Client: The target is a thioredoxin family protein from a Margulisiibacteriota bacterium; the sequence may be only one domain of it. The binder is a small helical protein.
Target sequence: MIKIEVVGTESEEQQDMLRNVHHAIHELKLEAEVDEITDVNEIADRFGMVVTPAIFVNGKLKCQGHIIDVEKIKECLKEVK
Starting binder: SESPEELLRKALRFWIRVMLRREDPREAFRANLKKLREQRPEHFGMDEEEFEEILEEARRAFERLLA

Here is the predicted structure of the unmutated complex.
């Protein structure tokens, strides 16, 4: 089971990123748990001063900044396997 | 559109404001800057020298605003 954390404050970019993550998981047929973290203090305490939106996979920062398309997210997820 | 450097600077300006409102702003900023330094600079699209310059820039800006 892969644990994916989508980190960023509430925004259209954050929602697009979340949709793209779910899409990538579906296309790769992965069993994954996806959590969204949006509270600025929780982000600071758990992840630090990240460039959002950010994707952590099994606790490791894999992708951050701009909306990352489905194909790029799939690449990031394959690196974990 | 935005360069990796511009993205990081923008993020740090945002996070500085968050740190300034914490109970102990100096400790919050120091701890969070340490976490940021633990990330690989290539994930930010820049080399280590550029990365560290931007972080030092942010540290100076934080101290100025805290004063």
């Amino acid at each position: 089971m892969i644990k994916i954390e989508v980190v960023g404050t509430e925004s259209e970019e954050q929602q697009d990123m979340l949709r793209n993550v779910h899409h990538a998981i579906h296309e790769l047929k992965l069993e994954a748990e996806v959590d969204e973290i949006t509270d600025v203090n929780e982000i600071a305490d758990r992840f630090g001063m990240v460039v959002t939106p950010a994707i952590f996979v099994n606790g490791k920062l894999k992708c951050q900044g701009h909306i990352i398309d489905v194909e790029k997210i799939k690449e990031c997820l394959k690196e974990v396997k | 559109s935005e360069s990796p450097e511009e993205l990081l600077r923008k993020a740090l300006r945002f996070w500085i404001r968050v740190m300034l409102r914490r109970e102990d702003p100096r400790e919050a900023f120091r701890a969070n800057l340490k976490k940021l330094r633990e990330q690989r600079p290539e994930h930010f699209g820049m080399d280590e020298e550029e990365f560290e310059e931007i972080l030092e820039e942010a540290r100076r800006a934080f101290e100025r605003l805290l004063a």
Where does the binder sit, and what holds it there?

Consultant: It covers a mostly greasy patch of the target: a helical stretch from Val40 to Phe47, the loop from Gly48 to Thr52, and Phe56, Leu61, Gln64 and His66 nearby. Binder helix 1 supplies Leu7, Ala11, Leu12, Phe14 and Trp15. Trp15 packs on target Val40, Ile43 and Met49, and its side chain hydrogen-bonds to the backbone of Val50. Arg22, in the loop after helix 1, forms a salt bridge with target Asp45. Helix 2 adds Phe29, Asn32, Leu33, Lys35 and Gln39, and Phe44 follows in the next loop. Everything here, structures and effects alike, is computed by a structural model: plausible, but not confirmed by measurement.

Client: The first mutant is W15M + N32Q, with one mutation on helix 1 and one on helix 2. What happens?

Consultant: Predicted affinity falls sharply, so the parent stays as it is. Trp15 makes the contacts just described, and Asn32 packs on target Ala44, Gly48 and Met49. With both replaced, the model finds no placement it trusts, so there are no new contacts to compare. Met is greasy but has neither an aromatic ring nor a hydrogen-bonding group to reach Val50, which may be part of the loss. The share due to N32Q is unknown.

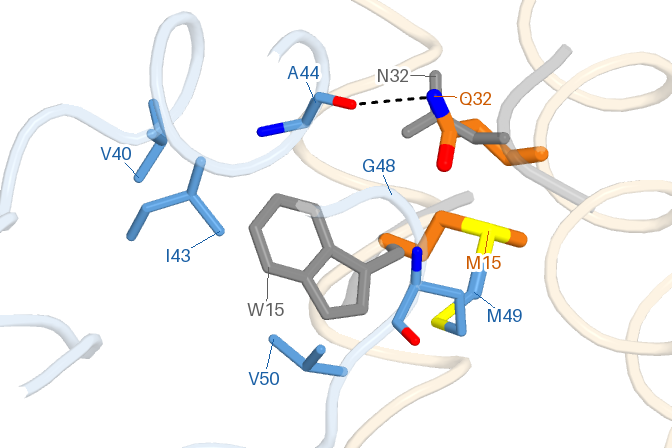
W15M and N32Q near target Val40, Ile43, Ala44, Gly48, Met49 and Val50, with the old side chains gray, the new ones orange and the target's residues blue. These views use one predicted model apiece and draw its polar contacts as dashes; the text goes by what most predictions agree on, which may be fewer bonds.

Client: Next is E5A + K10E + K34R + H43R. Positions 5 and 10 are on helix 1, 34 and 43 on helix 2. None has a firm contact in the parent. Does that matter?

Consultant: Predicted binding becomes stronger, and all four mutations carry forward into the new parent. The clearest new contact is from Glu10, which hydrogen-bonds to target His66, where Lys10 had no steady partner. An acidic side chain plausibly suits a histidine better than a lysine does. Arg43, like His43 before it, only grazes target Leu61 and Gln64, and positions 5 and 34 stay clear of the target. The gain belongs to the group, since nothing separates its members.

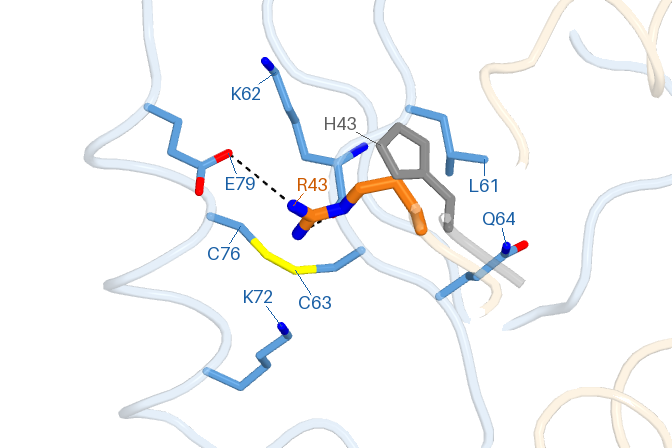
H43R on the binder, with target Leu61, Lys62, Cys63, Gln64, Lys72, Cys76 and Glu79.

Client: From that parent, N32W + R43Y puts two large aromatics on helix 2. Does the extra surface help?

Consultant: No, predicted affinity drops a long way, and the parent is kept. Asn32 packs on target Ala44 and Met49, while Arg43 sits lightly against Leu61 and Gln64. The mutant has no dependable pose. Trp is far bulkier than Asn and may be hard to fit in this parent, but the effect of R43Y cannot be told apart from it.

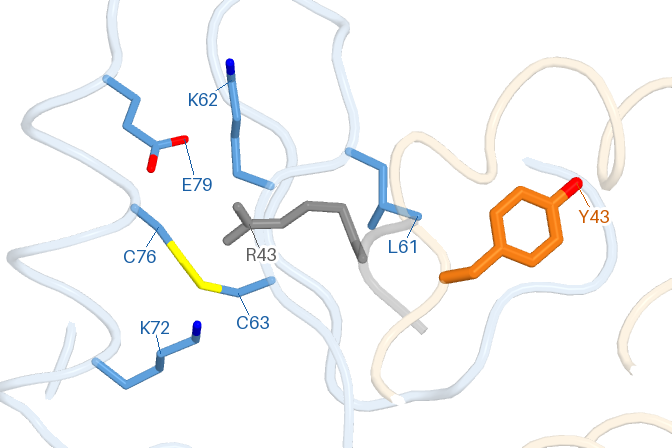
R43Y laid onto the earlier design's pose, near target Leu61, Lys62, Cys63, Lys72, Cys76 and Glu79.

Client: What about A11I + W15Y, both on helix 1? Tyr at least stays aromatic and polar.

Consultant: Predicted binding is much weaker, and neither mutation is kept. In the parent, Ala11 packs on target Val51, and Trp15 packs on Val40, Ile43, Ala44 and Met49 while bonding to the Val50 backbone. The mutant's position is too uncertain to show what replaces those contacts. Tyr is smaller than Trp and may fill the patch less well, while Ile is bulkier than Ala; either change could contribute.

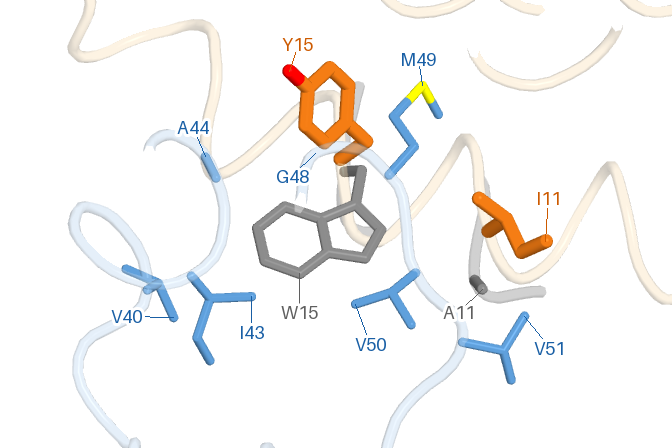
W15Y and A11I near target Val40, Ile43, Ala44, Gly48, Met49, Val50 and Val51.

Client: N32Q + R43Q places a neutral, polar side chain at both helix 2 positions. How does it do?

Consultant: Predicted affinity falls, though less severely than in the previous mutant, and the parent stands. Oddly, the contacts look richer. Gln32 still packs on target Ala44 and Met49 and adds a side-chain hydrogen bond to the Ala44 backbone. Gln43 gains one to the Leu61 backbone. The contacts don't explain the loss, a reminder that more hydrogen bonds need not mean better predicted binding.

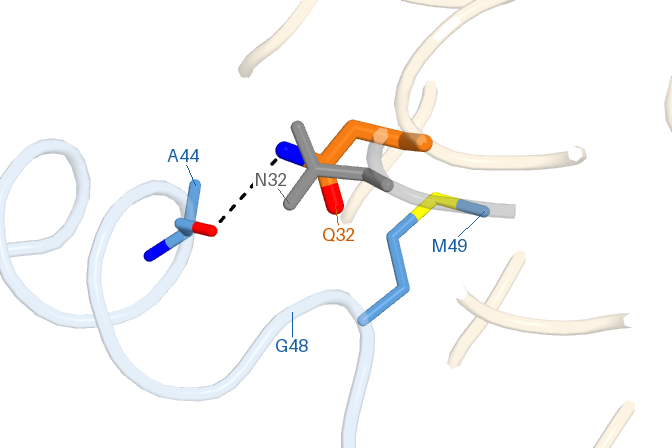
N32Q beside target Ala44, Gly48 and Met49.

Client: E2D + E10F + M19N + R43L is more scattered: the N-terminal loop, two places on helix 1, and the end of helix 2. What is the effect?

Consultant: Predicted binding weakens greatly, and the parent is unchanged. Before the change, Glu10 hydrogen-bonds to target His66, Glu2 lies loosely near the same histidine, Met19 brushes Ala44 and Met49, and Arg43 skims Leu61 and Gln64. The model cannot place the mutant reliably. E10F removes the charge and polarity behind the His66 bond, a plausible but unproven part of the loss.

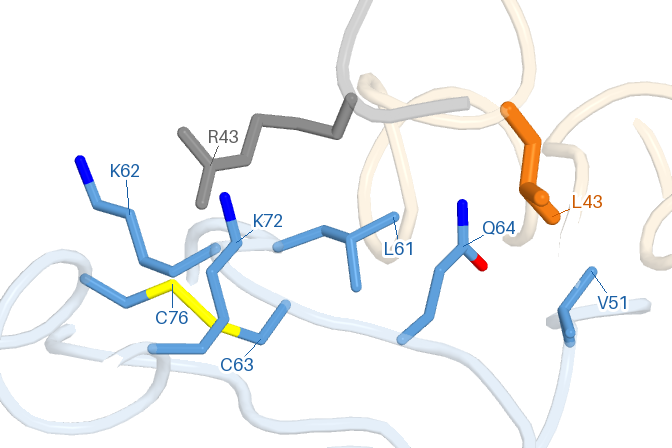
R43L laid onto the earlier design's pose, near target Val51, Leu61, Lys62, Cys63, Gln64, Lys72 and Cys76.

Client: W15F + R17G + Q39T + L55V touches all three helices. Can Phe stand in for Trp15?

Consultant: Not in this combination: predicted affinity falls steeply, and the parent remains. Trp15 has its usual packing and its bond to Val50, and Gln39 lightly touches target Phe47, Phe56 and Leu61. Arg17 and Leu55 have no steady contact with the target. No trustworthy pose emerges for the mutant. Phe keeps an aromatic ring but is smaller and cannot make Trp's side-chain hydrogen bond. Glycine also tends to loosen helices, so R17G may matter too.

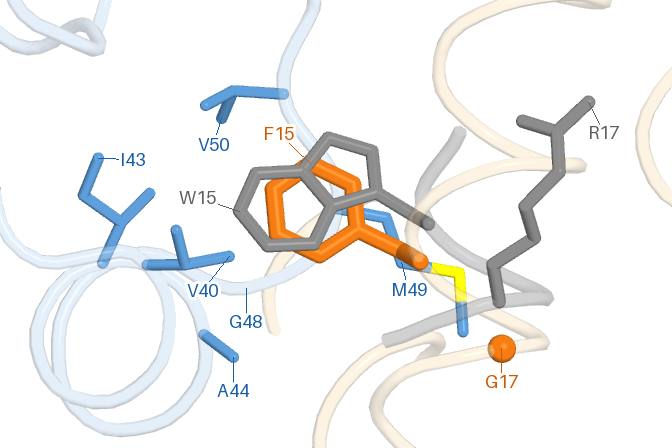
W15F and R17G near target Val40, Ile43, Ala44, Gly48, Met49 and Val50.

Client: And N32F + Q39W, which makes helix 2 more aromatic?

Consultant: Predicted binding is far weaker, so both mutations are dropped. Asn32 packs on target Ala44 and Met49, and Gln39 rests loosely near Phe47, Phe56 and Leu61. The mutant's pose is unresolved. Trp is much larger than Gln and may crowd its surroundings, but this result alone cannot say whether Phe32 is also at fault.

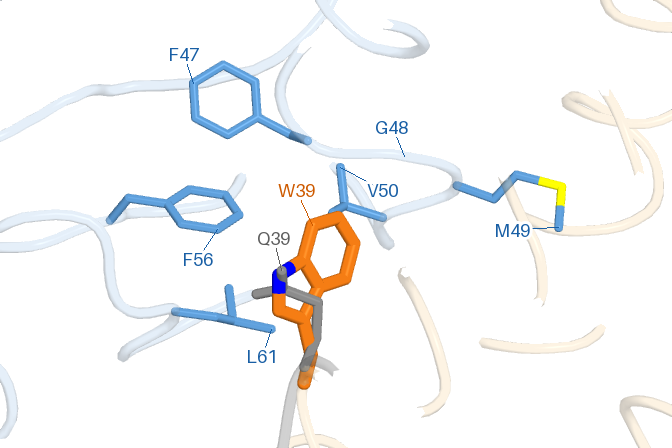
Q39W laid onto the earlier design's pose, near target Phe47, Gly48, Met49, Val50, Phe56 and Leu61.

Client: F29I + L36K changes two greasy helix 2 residues. What does the model say?

Consultant: Predicted affinity falls heavily, leaving the parent in place. Phe29 packs on target Met49, and Leu36 just reaches the same residue. The mutant gives no pose worth interpreting. Ile lacks the aromatic ring, and L36K places a charge close to a greasy methionine; either could hurt.

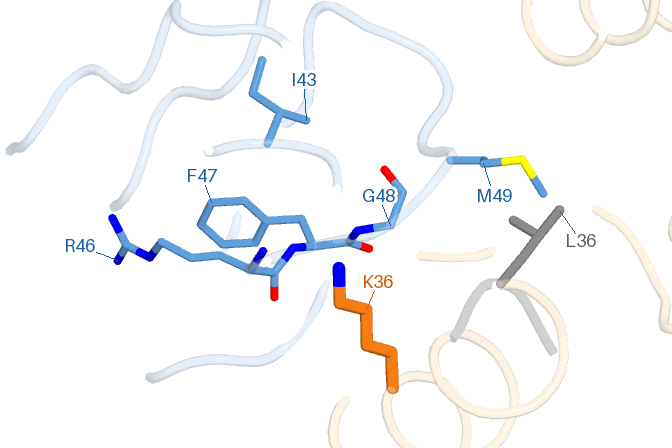
L36K laid onto the earlier design's pose, near target Ile43, Arg46, Phe47, Gly48 and Met49.

Client: F14L + F44N removes an aromatic from helix 1 and another from the loop after helix 2. Are they needed?

Consultant: It seems at least one is, because predicted binding is weaker, though not drastically so, and the parent holds. Phe14 packs on target Val40, and Phe44 on Gln64. In the mutant, neither Leu14 nor Asn44 keeps a steady contact. Loss of aromatic surface is the likely reason, with the two positions' shares unknown.

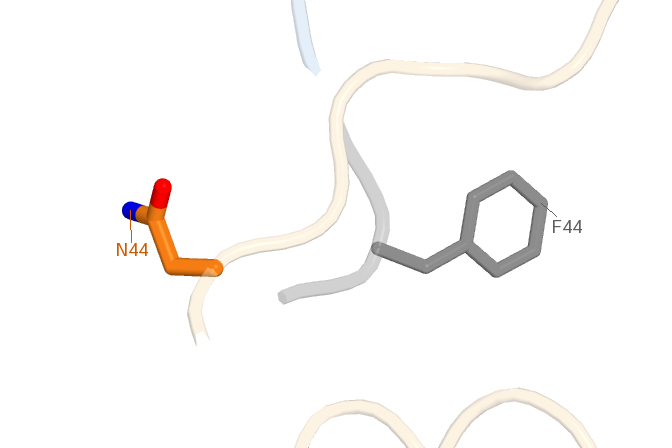
F44N, with the old binder laid onto the new pose; no target residue lies close enough to be drawn.

Client: Now K35R + L36G, side by side on helix 2. One keeps the charge, and the other removes a side chain altogether.

Consultant: Predicted affinity rises, and both mutations enter the parent. Lys35 hydrogen-bonds to the backbone of target Ala44 and Asp45 and packs on Gly48. Arg35 keeps the Asp45 backbone bond and packs more widely, along Asp45, Arg46, Phe47 and Gly48. Gly36 lies lightly against Phe47 through Val50. Elsewhere, Met19 now packs on Met49, and Asn32 forms a backbone-to-backbone hydrogen bond with it. The longer Arg and the smaller Gly may together allow a closer fit, but they are not tested apart.

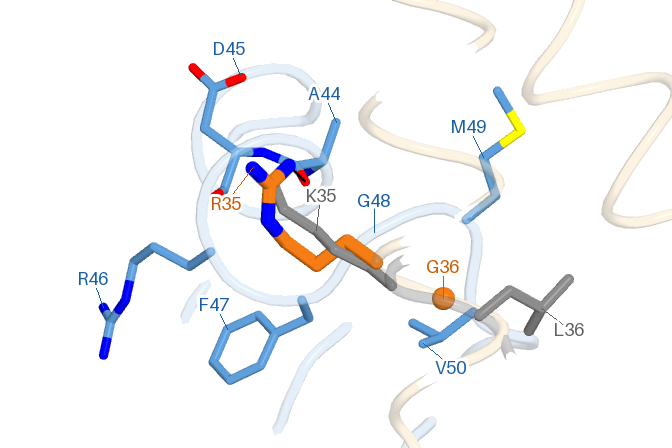
K35R and L36G near target Ala44, Asp45, Arg46, Phe47, Gly48, Met49 and Val50.

Client: S1T + R35M + G36R + F44Y revisits both of those positions, plus the N-terminus and Phe44. Where does that lead?

Consultant: To much weaker predicted binding, with the parent kept. The binder shifts on the target. Met35 loses Arg35's backbone bond and broad packing, keeping only a light touch on Asp45. Arg36 stays loosely near Phe47, Gly48 and Met49. Tyr44 gives up Phe44's packing on Val51 and Gln64 for glancing contacts, and Leu7 no longer packs on His66. Losing the positive charge beside Asp45 is one likely cause among several.

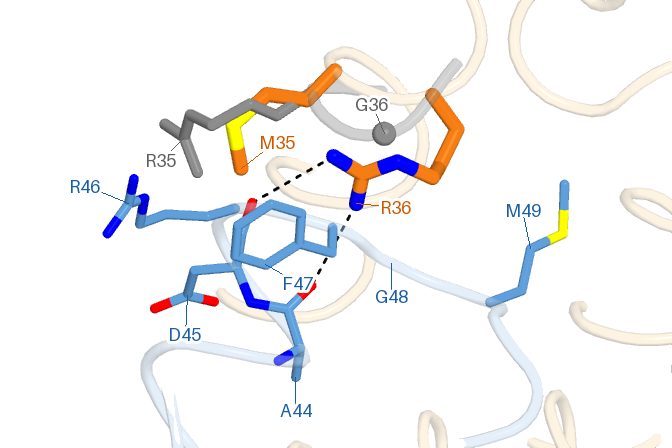
R35M and G36R, with the old binder laid onto the new pose, near target Ala44, Asp45, Arg46, Phe47, Gly48 and Met49.

Client: L7A + R22E trims a leucine on helix 1 and reverses a charge in the loop. What follows?

Consultant: Predicted affinity drops severely, and the parent stays. Leu7 packs on target His66, and Arg22 forms the salt bridge with Asp45. The model reaches no confident arrangement for the mutant. Glu22 would bring a negative charge towards a negative Asp45, a likely source of repulsion, though L7A also removes greasy surface.

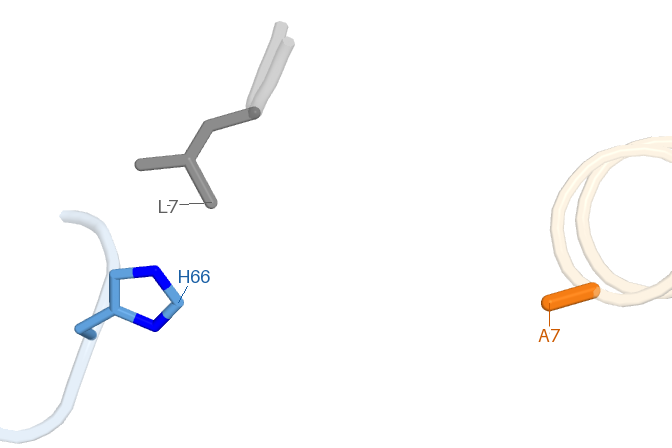
L7A laid onto the earlier design's pose, beside target His66.

Client: S1Y + W15M returns to Trp15, this time with a new N-terminal residue. Does the improved parent tolerate it?

Consultant: It does not: predicted binding is far weaker, and nothing carries forward. Ser1 has no steady contact to lose, whereas Trp15 holds its packing and the Val50 backbone bond. No secure pose results. As in the earlier W15M mutant, Met offers no aromatic ring and no matching hydrogen bond, which makes it the likelier culprit.

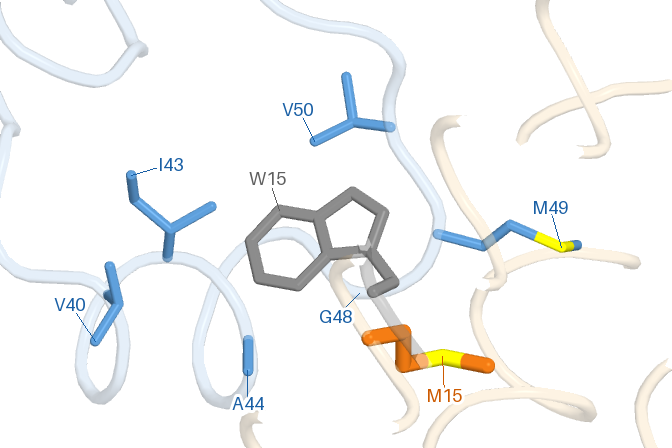
W15M near target Val40, Ile43, Ala44, Gly48, Met49 and Val50.

Client: E2Q + L8F is subtler: a lost charge near His66 and a larger greasy residue on helix 1.

Consultant: Even so, predicted affinity falls by a large margin, and the parent is retained. Gln2 loses Glu2's faint touch on target His66. Phe8 brushes Met49 as well as Val51, where Leu8 meets only Val51. Asn32 newly packs on Gly48, but its backbone bond with Met49 disappears, along with Met19's packing there and Gln39's bond to the Phe47 backbone. The bulk of Phe8 may disturb the fit; the contacts alone hardly account for so large a drop.

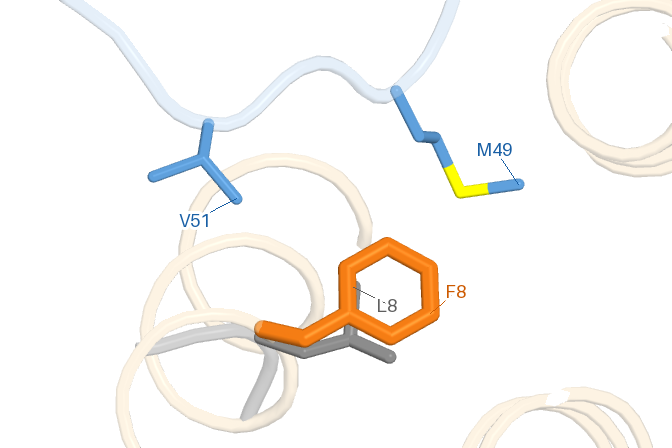
L8F near target Met49 and Val51.

Client: N32F + D47P pairs Phe32 with a proline in the loop before helix 3. What now?

Consultant: Predicted binding is stronger, and both mutations join the parent. The pose shifts. Phe32 packs on target Ala44, Gly48 and Met49, giving up Asn32's backbone bond with Met49. Pro47, like Asp47, has no steady target contact. Phe14 now packs on Thr9, Arg35 bonds to the Arg46 backbone, and Gln39 to that of Met49. In exchange, Leu7 leaves His66, and Trp15 and Met19 no longer pack on Met49. Phe32's greasy aromatic ring plausibly suits Met49, but D47P may contribute too.

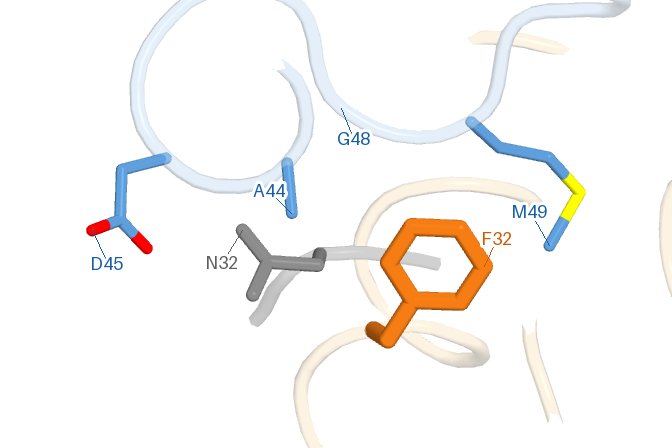
N32F near target Ala44, Asp45, Gly48 and Met49.

Client: Last, W15N + R22M + R35D + F51V changes two greasy aromatics and two arginines. What happens?

Consultant: Predicted affinity collapses, and the parent survives. There, Trp15 packs on target Ile43 and Ala44 and bonds to the Val50 backbone. Arg22 pairs with Asp45, Arg35 bonds to the backbone of Ala44, Asp45 and Arg46, and Phe51 packs on Met49. The mutant has no believable pose. Removing positive charge near Asp45, and adding a negative one, is a probable contributor, but so many changes hide the individual effects.

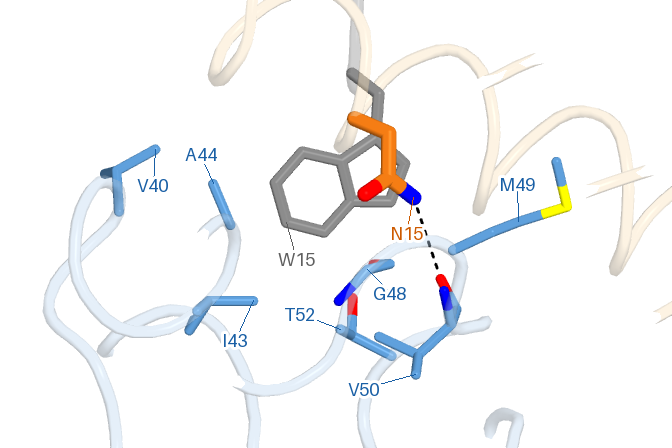
W15N near target Val40, Ile43, Ala44, Gly48, Met49, Val50 and Thr52.

Client: So which design finishes best?

Consultant: The N32F + D47P mutant, which also carries E5A, K10E, K34R, H43R, K35R and L36G. Its predicted binding is far stronger than the starting design's.
Final binder: SESPAELLREALRFWIRVMLRREDPREAFRAFLRRGREQRPERFGMPEEEFEEILEEARRAFERLLA

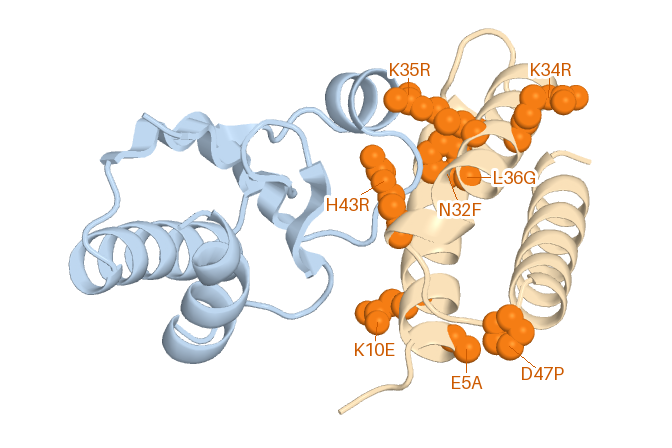
The whole final complex, with the target pale blue, the binder pale orange, and the side chains that differ from the start shown as orange spheres.

Client: What does this target want from a binder?

Consultant: Every mutant combines mutations, so these are leanings, not rules. The predictions favor Trp at position 15, against target Ile43 and Ala44 with a bond to the Val50 backbone; every mutant with Met, Tyr, Phe or Asn there is much weaker. They favor positive side chains around Asp45: Arg22 for the salt bridge, and Arg35 for the neighboring backbone. Mutants that lose either charge do badly.

Around Met49, greasy and aromatic residues suit best: Leu12, Phe32, Phe44 and Phe51. Phe32 succeeds only alongside D47P and fails with Q39W, so its setting matters. Phe14 covers Val40 and Thr9, while small Ala11 sits on Val51. At the far end of helix 2, keep Gln39 and Arg43, whose side chains bond to the backbone of Phe47 and Met49 in the final design. Tyr, Gln and Leu at 43 all appear in weaker mutants.

Avoid acidic residues facing Asp45, Lys or Arg at position 36, where Gly is carried forward, and extra bulk at positions 8, 11 and 39. Above all, don't judge a mutation by its added contacts alone: N32Q + R43Q gains hydrogen bonds and is still predicted to bind less well.